A nanobody against a RelE/ParE family plasmid stabilization protein

The surface this nanobody covers is formed by the exposed edge of a beta strand and the helices beside it, where hydrophobic side chains lie among polar ones. It belongs to a RelE/ParE family plasmid stabilization system protein from Bacillota.

Target sequence: MISYEIIITPRAAADFTELHDYIAGVLCSPETAFAYINALQTELNTLSQMPERIRPIESEPWHSKSIRRILIKNFYAYYLISKDDCCVYVVSIIYSKRDQLKQLETIKSTLPK

Starting nanobody: EVQLVESGGGLVQPGGSLRLSCAASGFIFIIFAMYWVRQAPGKGLEWVATINYDGSEKYYVDSVKGRFTISRDNAKKSLYLQMNSLRAEDTAVYYCARGTTINPKGSYRRLRFDYRGQGTLVTVSS

Predicted structure:
Amino acid sequence: MISYEIIITPRAAADFTELHDYIAGVLCSPETAFAYINALQTELNTLSQMPERIRPIESEPWHSKSIRRILIKNFYAYYLISKDDCCVYVVSIIYSKRDQLKQLETIKSTLPK
Amino acid sequence: EVQLVESGGGLVQPGGSLRLSCAASGFIFIIFAMYWVRQAPGKGLEWVATINYDGSEKYYVDSVKGRFTISRDNAKKSLYLQMNSLRAEDTAVYYCARGTTINPKGSYRRLRFDYRGQGTLVTVSS
């Protein structure tokens, strides 16, 4: 059984920071932000097994880049699979109620060609 | 700005103990696995220990198993290395490093980190 390492890209790390700061600031509860981030990471770790179970996003340019997404709590986690490395690269984490296409355009230049 | 600041190094006799600390700032500590790595005089970096994001999995190089314990306190954004039964060959500059893997399986084979601190010197000598 193949197990994938889950790599947090610099953009995804920044997305986690924004999420943490939003929860901590709005709810005034660092403990709640801490618990929520840990829960997201636990769910992200499930991508270590069968990350191909989710098909790539159908729209271009994302489809030809094999970008996939999974809904975790209220966020879409966008990821790439590198079979040669046995790695899953988490490229962004976007709140599900945001305009996904608008948000994805901000990371387009950081994706593999 | 990501910062990692190690402390707690010093001169100690063989068989002694030291506890290293690493204070993290400028990033959300709880999303990263963390490492201790070391560099003996005139040598390359050697992986020492790995701890995953929640502290539930810990891995060590064989030469330190049973003597060193890695730990983290996510609320204090701190990483620790308890070193017992120190030997002369443990003499090195010790660095804490931020891993880019959520839940690494350990091992020097895939040591993936993007930042490390300035290091703290541990000298084990009579």

All structures here are predicted, and each effect reflects a computed assessment of the interface rather than a measurement. Residues are numbered sequentially along each chain, without an antibody numbering scheme.

At the start, the binder's CDR3 runs along the strand, with T100 and I102 making backbone hydrogen bonds to target I8 and I6. CDR1 lays I28, I30 and I31 against the helices, and Y53 of CDR2 meets target Q41 and T42. Each mutant is made from, and compared with, the best design so far, called the reference. All substitutions are in the binder.

With I31->M/F32->D in CDR1, predicted affinity falls sharply. In the reference, I31 rests against target A13, F16 and Q41 and bonds to Q41 through its backbone, while F32 only grazes A13 and Q41. The mutant cannot be placed reliably. A charge beside this largely hydrophobic patch may be costly, but the two substitutions cannot be judged separately.

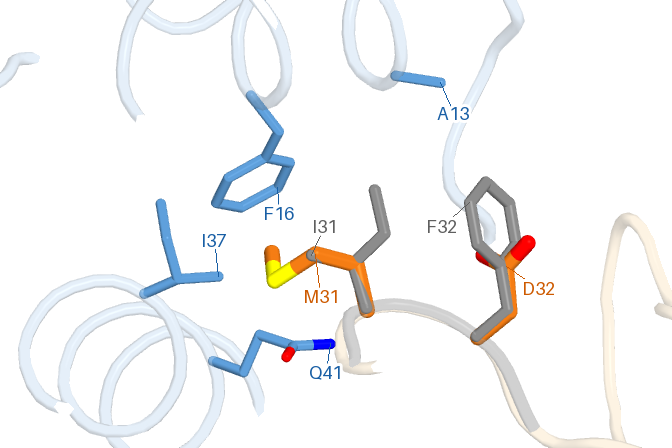
I31->M/F32->D laid onto the earlier pose near target A13, F16, I37 and Q41, with old side chains gray, new ones orange and target residues blue. Each close-up shows one of several predicted models, with close polar atoms joined by dashes; the description keeps to bonds found in a majority of the models.

T101->S/I102->M in CDR3 raises predicted affinity. T101 lay against target E5 and I7, whereas S101 hydrogen bonds to E5 and the backbone of I6. M102 keeps the backbone pairing with target I6 and the packing against I6 and I8, touching Q41 in place of L44. Elsewhere, binder I28, F32 and Y53 gain contact with target F16, I8 and N45 respectively, while binder I31 leaves A13 and Q41. A small hydroxyl beside a flexible hydrophobic chain may seat the loop better. Both substitutions enter the reference.

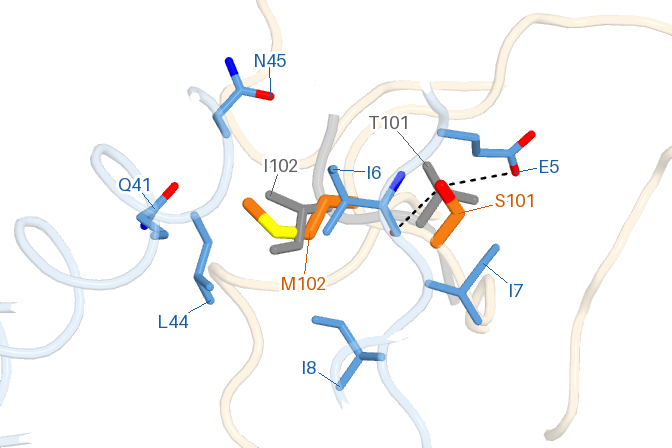
T101->S/I102->M with target E5, I6, I7, I8, Q41 and L44.

Predicted affinity falls with T100->S/S101->N. Position 100 retains its backbone bond to target I8, but N101 leans on I7 and loses the serine's hydrogen bonds to E5 and I6. Binder Y53 also parts from target N45. The lost bonds are a plausible cause, although a contribution from position 100 cannot be excluded.

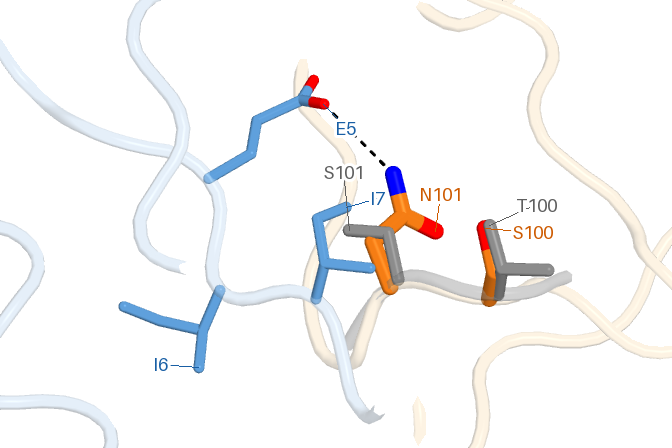
T100->S/S101->N beside target E5, I6 and I7.

N103->K, further along CDR3, lowers predicted affinity. The asparagine fits against target E5 and I6 and hydrogen bonds to the backbone of Y4 and I6. Lysine only brushes E5 and N45, forming no salt bridge despite the nearby acid. A short amide seems better matched to the strand's exposed backbone than a long charged chain.

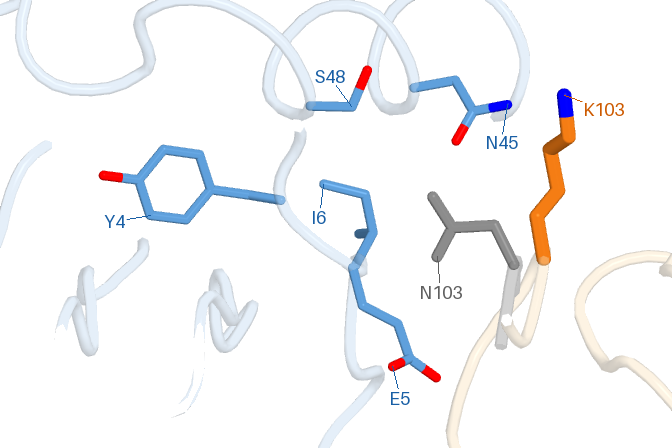
N103->K with target Y4, E5, I6, N45 and S48.

For N103->L, predicted affinity falls steeply. Leucine is close to asparagine in size, but its side chain cannot hydrogen bond, and it touches target N45 instead of the strand. Binder I31 regains target A13 and Q41, while binder I28, F32 and Y53 lose F16, I8 and N45. This suggests that position 103 needs the amide's chemistry as well as its size.

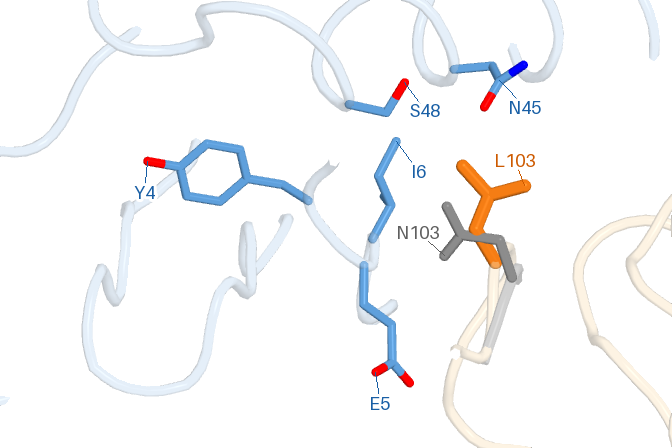
N103->L among target Y4, E5, I6, N45 and S48.

R110->Y in CDR3 leaves predicted affinity about level. The arginine makes only glancing contact with target D85 and C87, and tyrosine finds no lasting partner, so there appears to be little to lose here. The reference keeps R110.

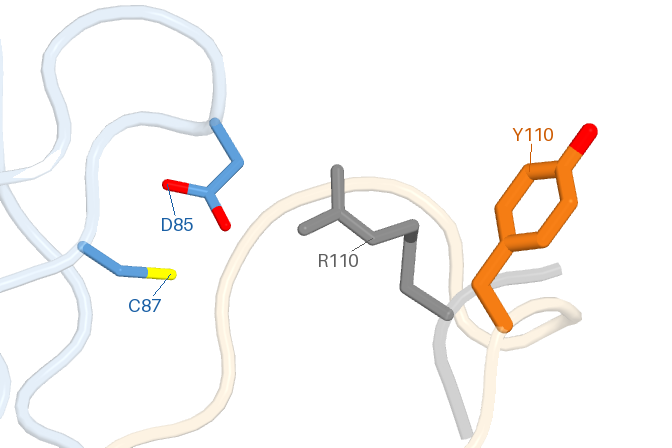
R110->Y near target D85 and C87.

S101->I brings a fall in predicted affinity. Isoleucine lies against target E5 and I7 but gives up the hydrogen bonds to E5 and the I6 backbone. Some contacts appear elsewhere, including binder M102 with target N45, while others go, including binder F32 with target I8. As a single substitution, this supports a preference for serine, probably for its small size and its hydroxyl.

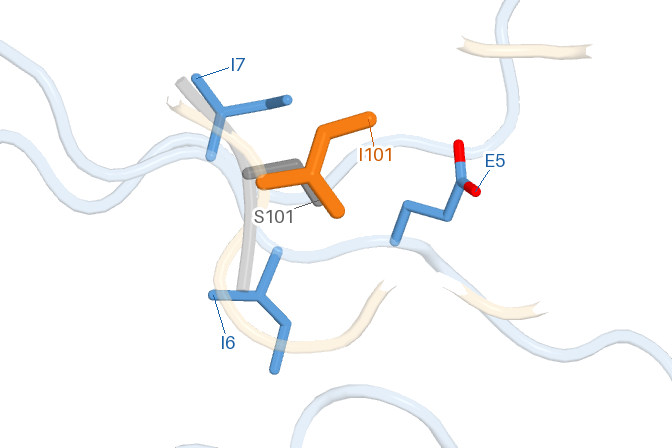
S101->I against target E5, I6 and I7.

With F27->N in CDR1, predicted affinity is essentially unchanged. The phenylalanine has no persistent contact, whereas asparagine hydrogen bonds to target D21. Binder M102 also reaches target N45, but binder N103 loses its bond to the target's Y4 backbone. These shifts may cancel, or an exposed hydrogen bond may gain little over one to water. F27 stays.

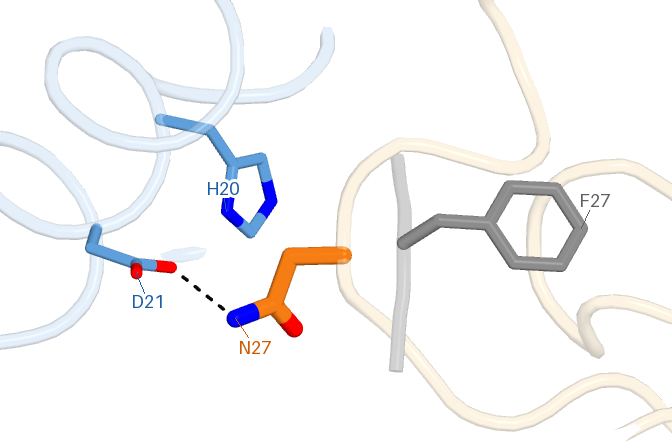
F27->N near target H20 and D21, with the old binder laid onto the new pose.

I31->H/N103->I causes a large fall in predicted affinity. It replaces a hydrophobic CDR1 contact on target F16 with a polar ring and removes the amide that bonds to the target strand. No dependable pose emerges, so the new contacts are unknown. The leucine result suggests that losing N103 could be enough, leaving the histidine's share uncertain.

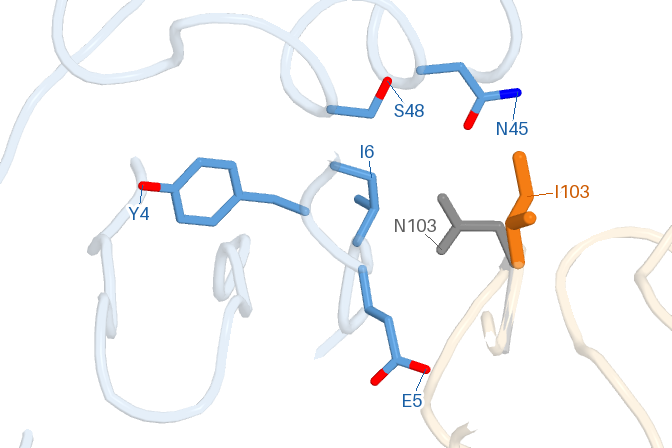
N103->I with target Y4, E5, I6, N45 and S48.

The CDR3 pair M102->Y/K105->Y sends predicted affinity far down. In the reference, M102 sits among target I6, I8 and Q41, and K105 lies along S3 and Y4, hydrogen bonding to S3. The mutant's placement is too uncertain to read. A rigid ring may not fit where methionine does, though losing the lysine's contacts could also matter.

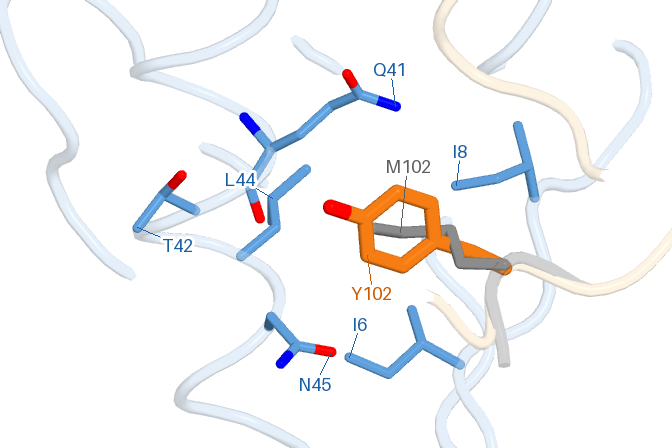
M102->Y among target I6, I8, Q41, T42, L44 and N45.

Predicted affinity rises with I30->S in CDR1. The isoleucine rested on target F34 and I37. Serine gives up that packing and hydrogen bonds to target Q41 through both its backbone and its side chain. In CDR3, S101 gains contact with target I7 and loses its bond to the I6 backbone. Engaging the glutamine's amide appears to be worth more than the hydrophobic contact it replaces, and S30 joins the reference.

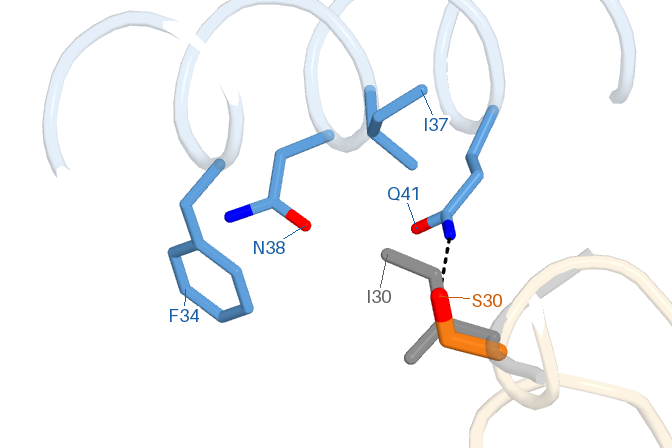
I30->S with target F34, I37, N38 and Q41.

I28->T/M102->V lowers predicted affinity greatly. In CDR1, I28 covered target F16, T17 and H20, while threonine keeps H20, hydrogen bonds to T17 and leaves F16. Valine holds the backbone pairing with target I6 but misses L44, which M102 reaches in the current reference. Binder S30 also loses its side-chain bond to target Q41. The new polar contacts do not rescue the pair.

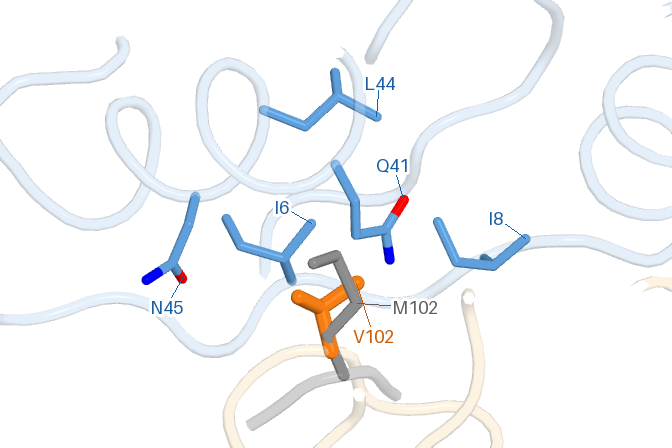
M102->V with target I6, I8, Q41, L44 and N45.

With M102->V alone, predicted affinity again falls sharply. Valine still touches target I6, I8 and Q41 but not L44. The S30 side-chain bond to target Q41 disappears, as does the packing of binder I28 and F32 on target F16 and I8. A short, branched residue apparently cannot fill this site without disturbing CDR1. Valine is thus sufficient for a large loss, and the effect of T28 remains unresolved.

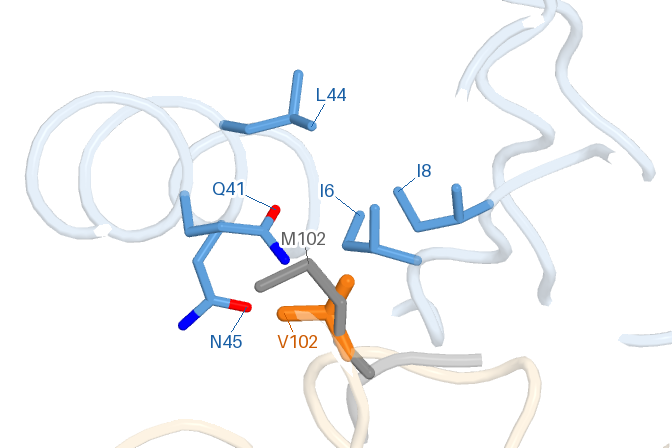
M102->V as a single substitution, beside target I6, I8, Q41, L44 and N45.

Predicted affinity holds roughly steady with I31->F. The ring keeps the isoleucine's contacts with target F16 and Q41 and adds I37 and L40, while binder N103 loses a hydrogen bond that it makes to target N45 in this reference. There seems to be room for a larger hydrophobic group, but no net reward, so I31 is retained.

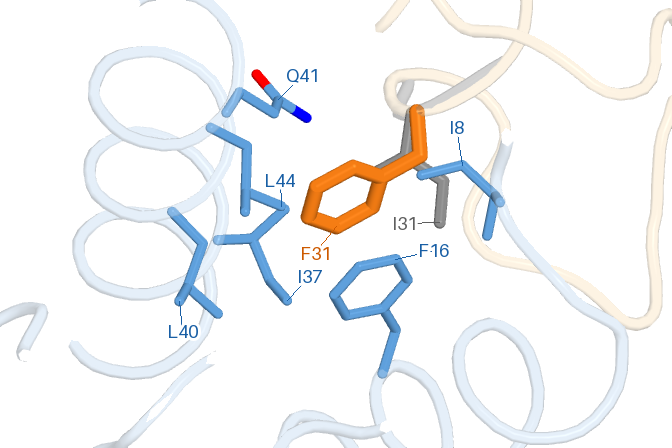
I31->F among target I8, F16, I37, L40, Q41 and L44.

F32->L/R110->H makes predicted affinity fall. Leucine touches target I8 as phenylalanine did, but histidine does not replace the arginine's hydrogen bond to the target's D85 backbone. Binder Y53 and K105 gain bonds to target N45 and S3, and binder N103 loses its bond to N45. The contacts do not single out a cause, particularly as position 110 tolerated tyrosine in an earlier reference.

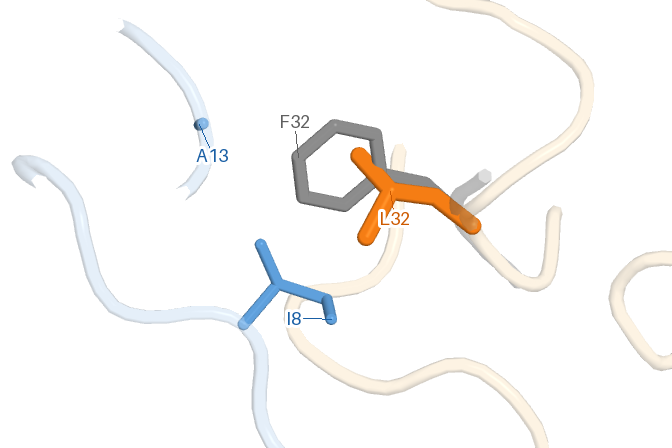
F32->L near target I8 and A13.

For M102->I/K105->P, the fall in predicted affinity is large. Isoleucine retains target I6, I8 and L44 and trades Q41 for N45, and proline touches E5 as lysine did. Binder R112 even gains a salt bridge to target E5. As with valine, however, binder S30 loses its side-chain bond to target Q41 and binder F32 leaves I8. Branching near the backbone at 102 may shift the fit, or proline may constrain the loop unfavorably.

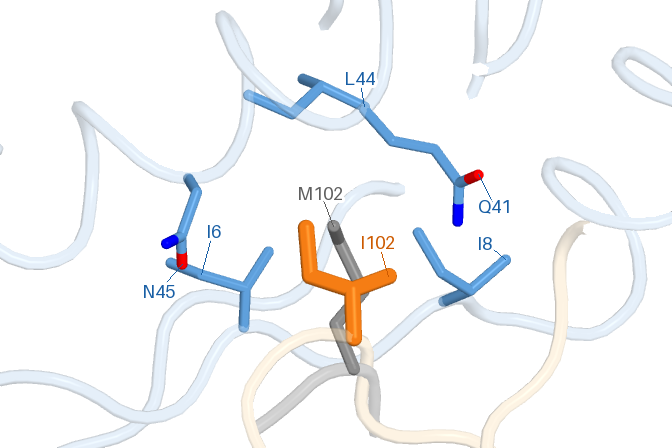
M102->I with target I6, I8, Q41, L44 and N45.

N103->W lowers predicted affinity severely. The reference asparagine nestles against target E5 and I6, bonding to the I6 backbone and to N45, and with tryptophan no trustworthy complex is predicted. The bulky ring probably cannot reproduce that polar bridge between strand and helix.

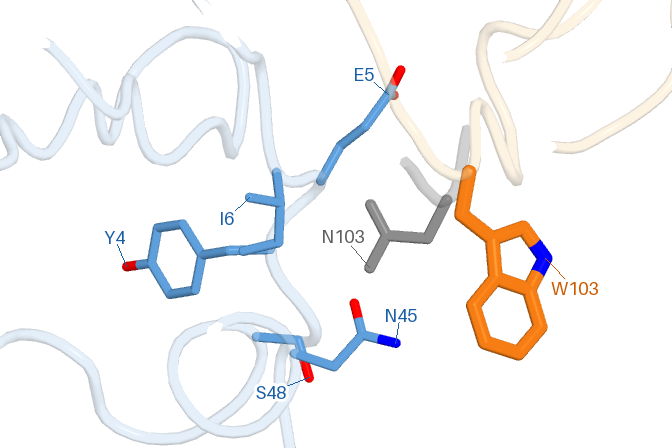
N103->W beside target Y4, E5, I6, N45 and S48.

The best design overall carries I30->S/T101->S/I102->M. Its predicted affinity is far above that of the starting nanobody, and its interface is modelled with moderate confidence.

Final nanobody: EVQLVESGGGLVQPGGSLRLSCAASGFIFSIFAMYWVRQAPGKGLEWVATINYDGSEKYYVDSVKGRFTISRDNAKKSLYLQMNSLRAEDTAVYYCARGTSMNPKGSYRRLRFDYRGQGTLVTVSS

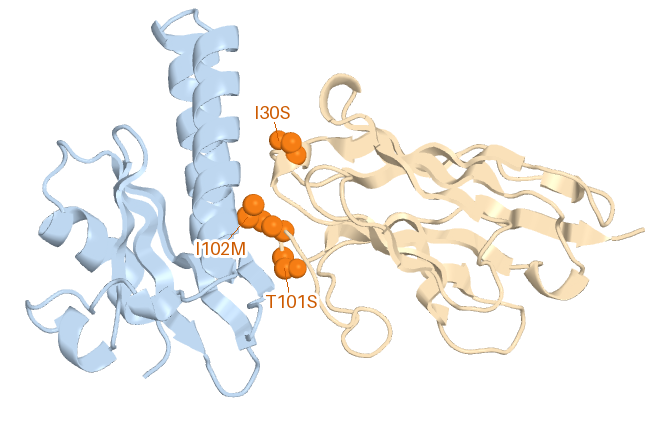
The whole final complex, with the target pale blue, the binder pale orange and the side chains that differ from the start as orange spheres.

The predictions favor a binder whose CDR3 pairs with the target's strand, through backbone bonds from positions 100 and 102 to target I8 and I6. Along that stretch they prefer a small serine at 101 to bond with target E5, a long, unbranched methionine at 102 to lie among I6, I8, Q41 and L44, and asparagine at 103 to link the strand backbone with N45. On the helices, they favor serine over isoleucine at binder position 30, facing target Q41. The best design also keeps hydrophobic residues at 28, 31 and 32 over target F16 and I8, with isoleucine or phenylalanine acceptable at 31.

The clearest things to avoid are valine at 102, isoleucine at 101, and lysine or hydrophobic residues at 103. Evidence against aspartate at 32, tyrosine at 102 and proline at 105 is weaker, because each comes paired with another substitution. Binder positions 27 and 110 each tolerate a change without benefit, and added contacts alone are no assurance of higher predicted affinity.